The starting design is a 65-residue minibinder that sits along a strand of a bacterial DUF4440 domain-containing protein and reaches onto the neighboring helices.

Target sequence: MKKTFKAILILGLCICSCKKSLTSSNQNLITNDSLQLVELILDREQAMIKKDVDLVMSQFSDDATWINSQGYLFEGKRELGKFHSMFFENDSLNYYYEIGIPKIRFLDHNSALAYYSWKMFWIKKENPADTTFKEIGLMTLNAQKEKGKWQWTAITNQHTPWFFNEVKPVQIE

Starting design: MKFDKPYWAHVYRIKVPTPDDPDDYVTVYVPVIFPDGTSEAEIEKKAKAQLKEVAKEVREELAAK

This is the structural model for those sequences.
């Protein structure tokens, strides 16, 4: 019997937390927008796990830009699609993928910045217990809402120094 | 319309077991919202309180079904 997994999104309002500059309706809208952006982030996490190029690509604006963890710039959906397809196709290696707590900064109702850490453990397909490489990084994503739909418009993916005692990088939980 | 100050949402994930099956759960995403400049201590206090309340509310809704 298949387990039914459901995410219950609490639109339980931060009504109690609003002390000033925003009206109640503005805080309700920010709550709703944050849940929509979380859904995009979670869908990307699943797409990375499933290696689903179409799902990843559905989230980008047509002219989105991407800077990968090696500093290479990709422009537009065609280049982003080629990159993700090549990344997911690997004959000998697979990976485990997980993200940390997302943080979202709203400048207005149609414009936001999202941040989340990620961790990847590379494994051999023929021997999954054999971890060959570990990496961590931080995603910075610019988001725009147009015609009621949030999309990523510019993304920078950055490797995070693994140990840097005098700097406090974003940590995966 | 532009905000005078940015607002943040820190998005926490909690898992609430269903009452009928301890191996089954509902995942709940809880955006904790605060204006830019809120101290870390205030954020932590708000998040802790809000996560407790949301978990309680979800458990009660699951039990009432």

None of these binders has been made or assayed; all structures and outcomes are computed.

Target residues are always labeled as such, and all others belong to the binder. In the binder's first strand, Tyr7, Ala9 and Val11 form backbone hydrogen bonds with target Phe106, Ile104 and Pro102, respectively. In the second, Tyr29, Pro31 and Ile33 rest on helical target residues between Ile30 and Leu42. From the loops, Phe3 nestles against target Ile30 and Phe106 through His109, while Asp36 forms a salt bridge with target Arg105.

## Round 1

The pair p.Tyr7Phe + p.Ala9Tyr ranks worse than the starting design. Both positions originally pair with the target strand, but the variant cannot be placed reliably. Crowding by the much larger Tyr9 is plausible, as is a cost from removing the Tyr7 hydroxyl.

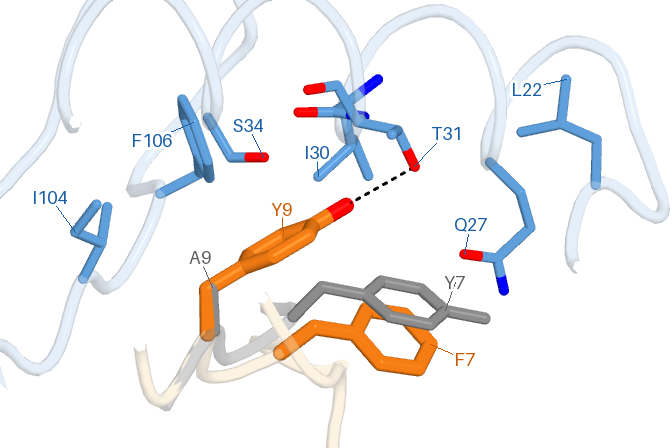
Substitutions p.Tyr7Phe + p.Ala9Tyr, with old side chains gray, new ones orange, and target residues, including Ile30, Ile104 and Phe106, blue. In every panel, a dashed line is a polar contact in that particular model; some don't hold up in repeat predictions, and the text doesn't count them.

## Round 2

Substitution p.Ile33Val outperforms the start in silico and is carried forward. The shorter second-strand side chain keeps target Ile30 and Thr31 and adds target Gln27, suggesting a closer fit against the helix. The Asp36 salt bridge is lost.

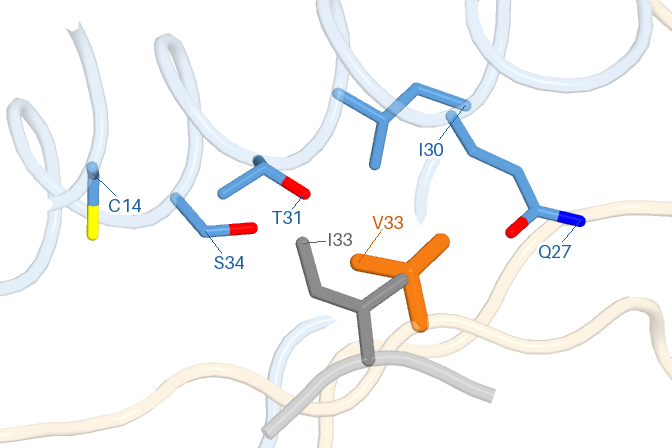
Substitution p.Ile33Val beside target Gln27, Ile30 and Thr31.

## Round 3

The predicted effect of p.Phe3Leu + p.Val11Ile is positive, and both are kept. Leu3 retains most of phenylalanine's neighbors, but its backbone hydrogen bond moves from target Leu107 to Asp108. The longer Ile11 adds target Ile101 to its contacts with target Val38 and Pro102. Met1 now touches target His109, and the Asp36 salt bridge returns. Neither substitution can be credited alone.

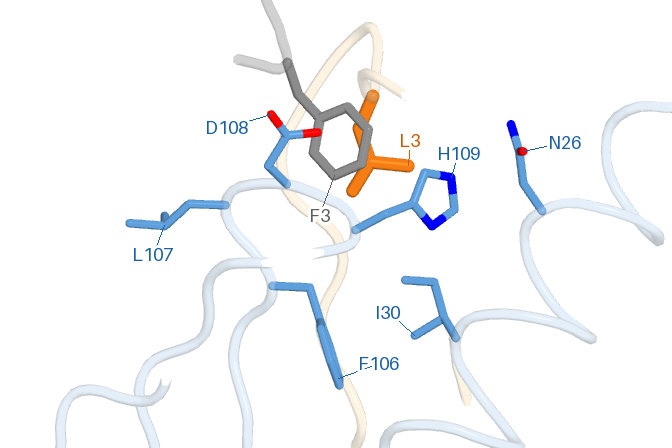
Substitution p.Phe3Leu among target Ile30, Phe106, Asp108 and His109.

## Round 4

Together, p.Tyr7Phe + p.Lys46Arg rank far worse than the best design so far. In that design Tyr7 touches target Gln27, and Lys46, on the binder's helix, hydrogen-bonds to it. Phe7 keeps target Ile30 but loses that glutamine, and Arg46 finds no lasting partner. Releasing target Gln27 may explain the drop.

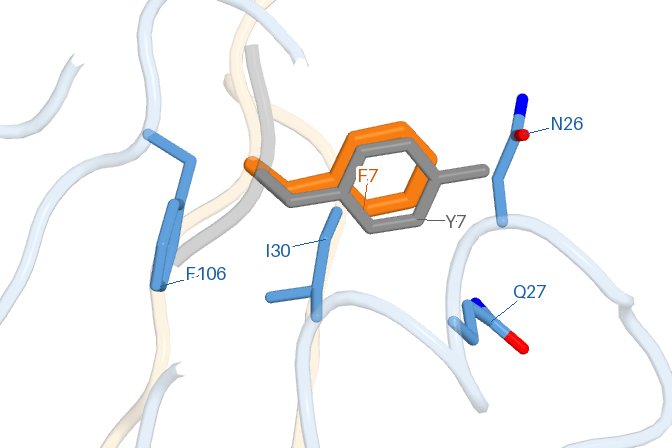
Substitution p.Tyr7Phe near target Gln27, Ile30 and Phe106.

## Round 5

The combination p.Pro6Gln + p.Tyr7Leu is computed to be strongly unfavorable. In the loop, Gln6 replaces proline's packing against target Arg105 with a hydrogen bond. Leu7, shorter than tyrosine, no longer reaches target Gln27, and the Lys46 hydrogen bond also disappears.

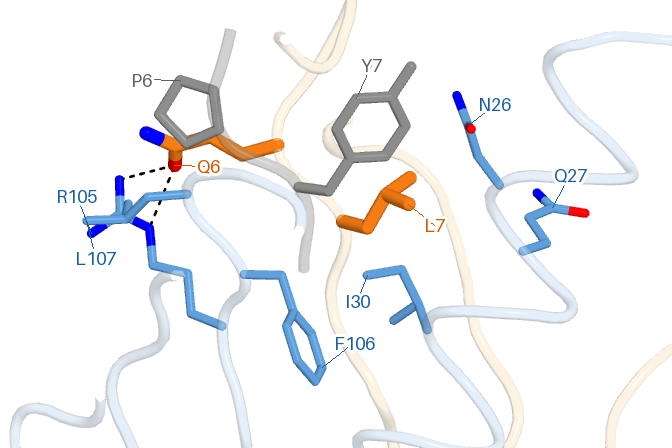
Substitutions p.Pro6Gln + p.Tyr7Leu with target Gln27, Ile30, Arg105 and Leu107.

## Round 6

With p.Pro6Gln + p.Lys46Leu, the design underperforms by a wide margin in silico. Gln6 again bonds to target Arg105, but nonpolar Leu46 cannot replace lysine's hydrogen bond to target Gln27. That loss, a loop loosened without proline, or both could be responsible.

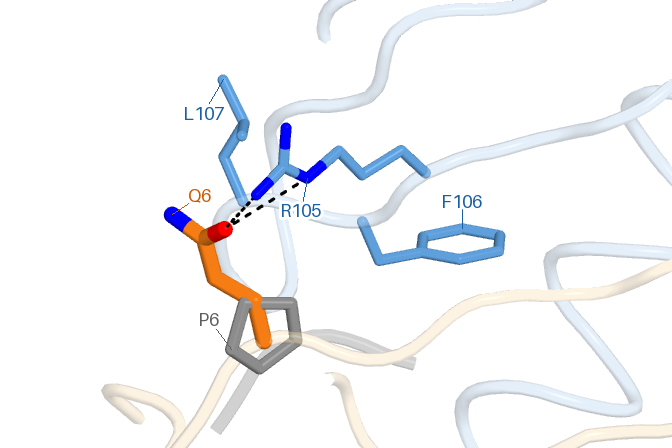
Substitution p.Pro6Gln beside target Arg105, Phe106 and Leu107.

## Round 7

The predicted effect of p.Ala9Gln + p.Arg13His is negative. On the first strand, Gln9 keeps its backbone pairing and adds hydrogen bonds to target Ser34, while His13 loses arginine's contact with target Ile101. The binder shifts, separating Tyr7 from target Ile30 and Ile11 from target Ile101. The new bonds may not repay the disturbed packing.

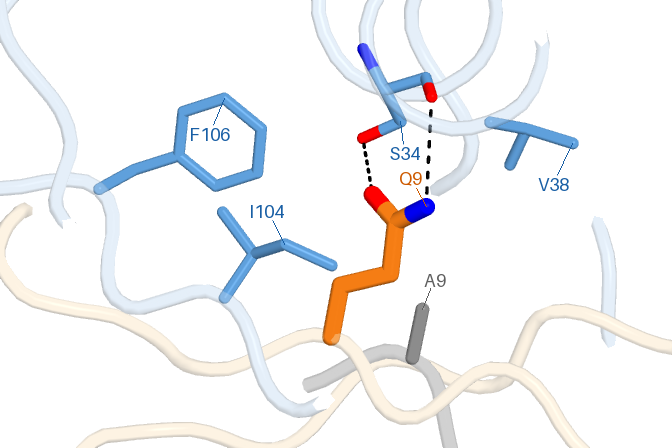
Substitution p.Ala9Gln among target Ser34, Ile104 and Phe106.

## Round 8

On its own, p.Tyr7Gln ranks worse. Gln7 preserves the backbone bond to target Phe106 but loses target Gln27. The binder repositions, with Val33 leaving target Thr31 and Lys46 losing its hydrogen bond. The tyrosine side chain appears to steady the contacts around it.

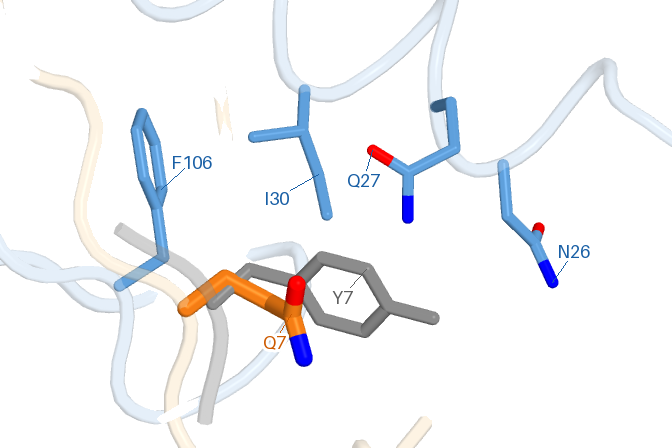
Substitution p.Tyr7Gln near target Gln27, Ile30 and Phe106.

## Round 9

The pair p.Pro6Phe + p.Val54Phe is computed to be unfavorable. Phe6 holds target Leu107 but loses target Arg105, and on the helix Phe54 gives up valine's contact with target Leu11. Hydrogen bonds form from Asp4 to target Asn26 and from the Val33 backbone to target Gln27, while that of Lys46 breaks. One or both rings may be too bulky.

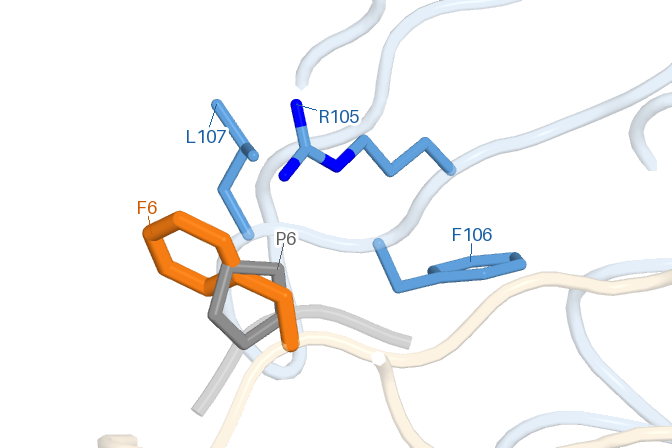
Substitution p.Pro6Phe beside target Arg105 and Leu107.

## Round 10

Substitution p.Val58Ala ranks about level with the best design so far and is not kept. Neither side chain at this helix position touches the target consistently here, which fits the neutral result.

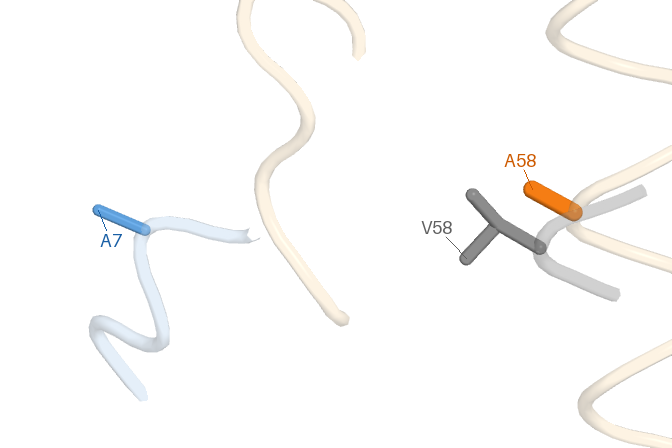
Substitution p.Val58Ala near target Ala7.

## Round 11

For p.Leu3Ser + p.Gln50Glu, the predicted effect is strongly negative. Small, polar Ser3 loses all of leucine's contacts, including hydrophobic target Ile30 and Phe106. Met1 also leaves target His109, and Val33 and Lys46 leave target Gln27. Glu50 makes no stable contact, but Gln50 only grazes target Leu11 from the helix, so position 3 is the likelier, though unproven, cause.

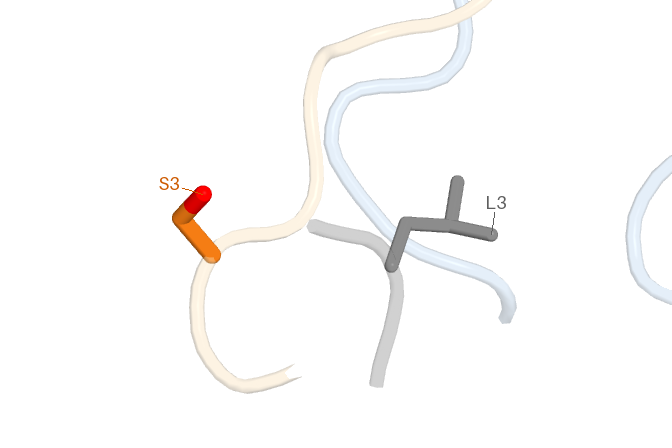
Substitution p.Leu3Ser, with the old binder overlaid on the new pose and no target residue near enough to draw.

## Round 12

Substitution p.Val30Ala is computed to be roughly neutral and is not adopted. Valine at this second-strand position has no persistent target contact, and alanine merely brushes target Ile15, so little changes at the interface.

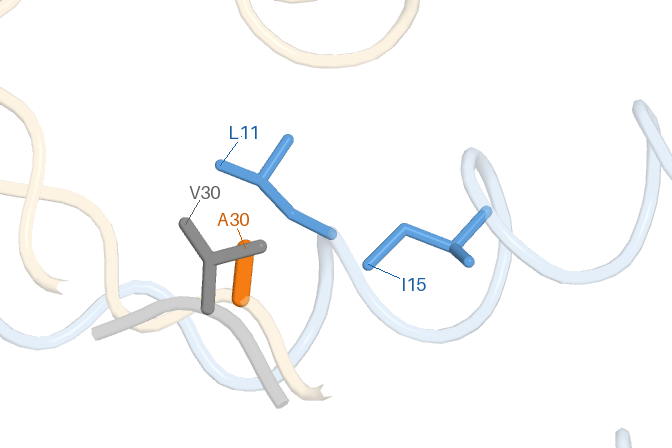
Substitution p.Val30Ala near target Leu11 and Ile15.

## Round 13

The combination p.Ile11Met + p.Val33Ser ranks far worse. It removes branched hydrophobic side chains that lie against target Val38, Ile101 and Pro102 (Ile11) and target Gln27, Ile30 and Thr31 (Val33). Such residues also favor strands, so both packing and folding might suffer, but there is no trustworthy model of the complex to check.

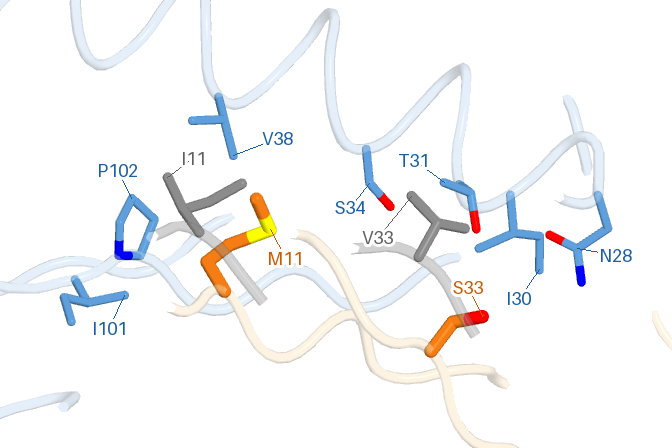
Substitutions p.Ile11Met + p.Val33Ser with target Ile30, Thr31, Val38 and Ile101.

## Round 14

In silico, p.Asp36Glu + p.Lys65Gln outperforms the best design so far and replaces it. Glu36 keeps the salt bridge to target Arg105, perhaps reaching it more comfortably with its extra methylene. Position 65 has no stable target contact before or after, so the contacts do not explain the gain.

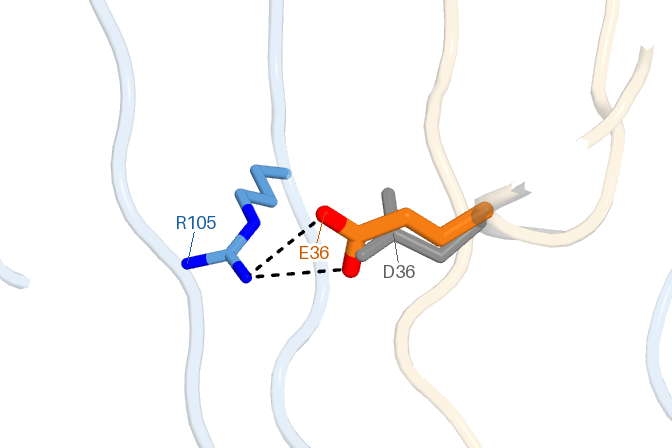
Substitution p.Asp36Glu beside target Arg105.

## Round 15

The pair p.Met1Gly + p.Phe34Val is computed to be favorable and is carried forward. Gly1 trades side-chain packing against target His109 for a backbone hydrogen bond, possibly helped by glycine's flexibility. Position 34, in the second strand, stays off the interface but could act indirectly. Tyr29 gains target Ile8, and Trp8 replaces His10 against target Lys103.

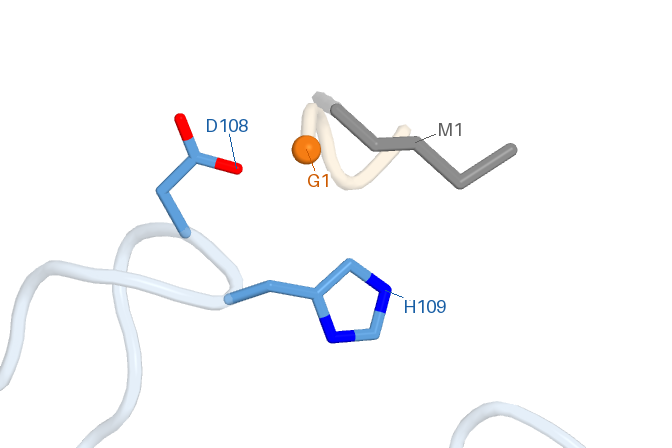
Substitution p.Met1Gly beside target Asp108 and His109.

## Round 16

Substitution p.Tyr7Glu underperforms in silico. Glu7 retains target Ile30 and the backbone pairing but loses tyrosine's contacts with target Asn26 and Gln27, and Val33 slips off target Thr31. Like glutamine, glutamate seems unable to replace the ring's broad surface.

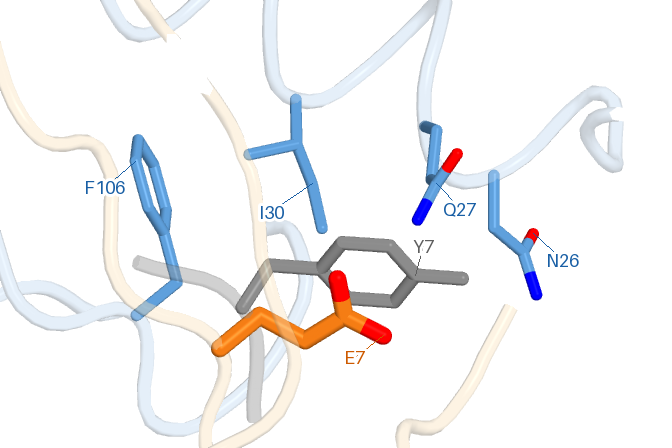
Substitution p.Tyr7Glu near target Asn26, Gln27 and Ile30.

## Round 17

Taken alone, p.Val33Ser has a negative predicted effect. Serine still touches target Ile30 but loses target Gln27 and Thr31. Since valine also ranks above isoleucine, this site seems to suit a compact hydrophobic side chain. A new contact between Tyr25 and target Phe5 does not compensate.

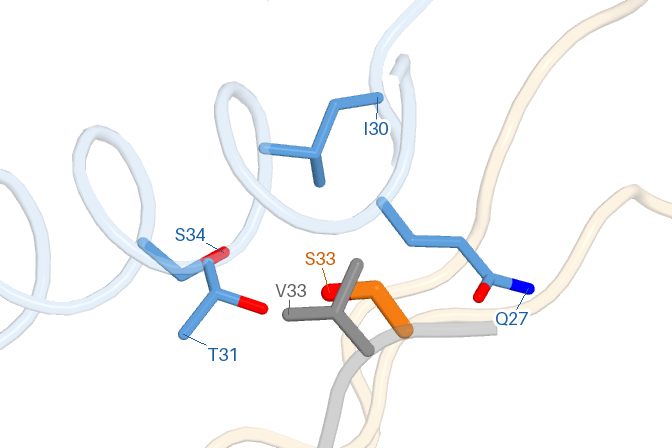
Substitution p.Val33Ser beside target Gln27, Ile30 and Thr31.

## Round 18

With p.Ala9Leu + p.Tyr29Ile, the design ranks far worse. Leu9 adds contact with target Ser34, while Ile29 keeps target Ile8 and Leu42 but loses target Val38. The binder moves, and despite some new contacts along the first strand, Leu3 parts from target Ile30, Asp108 and His109. Bulk at position 9 may displace the binder, though it is never tested alone.

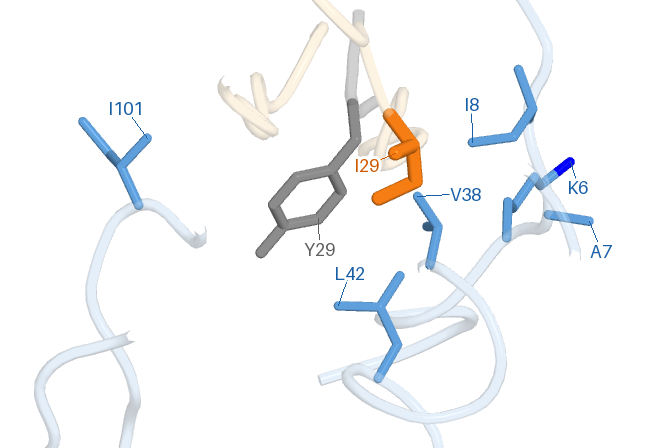
Substitution p.Tyr29Ile among target Ile8, Val38 and Leu42.

## The resulting design

The overall best comes from round 15 and ranks far better than the start. It carries p.Met1Gly + p.Phe3Leu + p.Val11Ile + p.Ile33Val + p.Phe34Val + p.Asp36Glu + p.Lys65Gln, and its interface is predicted with confidence.

Final design: GKLDKPYWAHIYRIKVPTPDDPDDYVTVYVPVVVPEGTSEAEIEKKAKAQLKEVAKEVREELAAQ

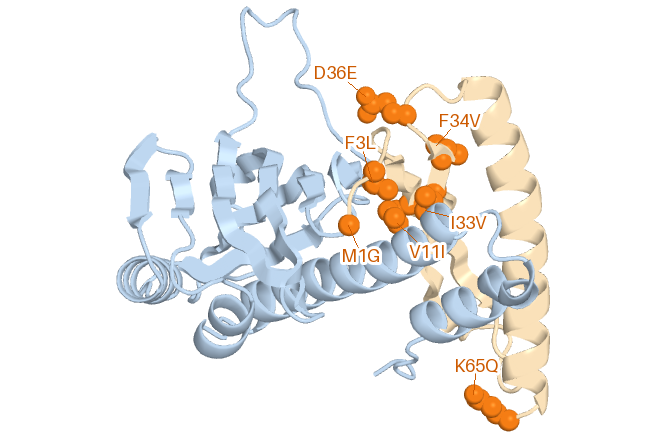
The whole final complex, with the target pale blue, the binder pale orange, and side chains that differ from the start as orange spheres.

The predictions favor a binder that pairs its backbone with target Ile104 and Phe106 and surrounds that pairing with well-fitted hydrophobic side chains: leucine at 3 against target Ile30 and Phe106, isoleucine at 11 against target Val38 and Ile101, and valine at 33 against target Gln27, Ile30 and Thr31. They favor tyrosine at 7, where every variant with a replacement ranks lower. The best model also keeps Pro6 and Tyr29, a Lys46 hydrogen bond to target Gln27, an acidic residue at 36 facing target Arg105, and a Gly1 backbone bond to target His109. Among these positions, only 7 and 33 are supported by single substitutions.

The computed results argue against serine at 33 and, more tentatively, against a small polar residue at 3, bulk at 9, or changes that release target Gln27. They favor modest adjustments of fit over new hydrogen bonds that come at the expense of existing packing.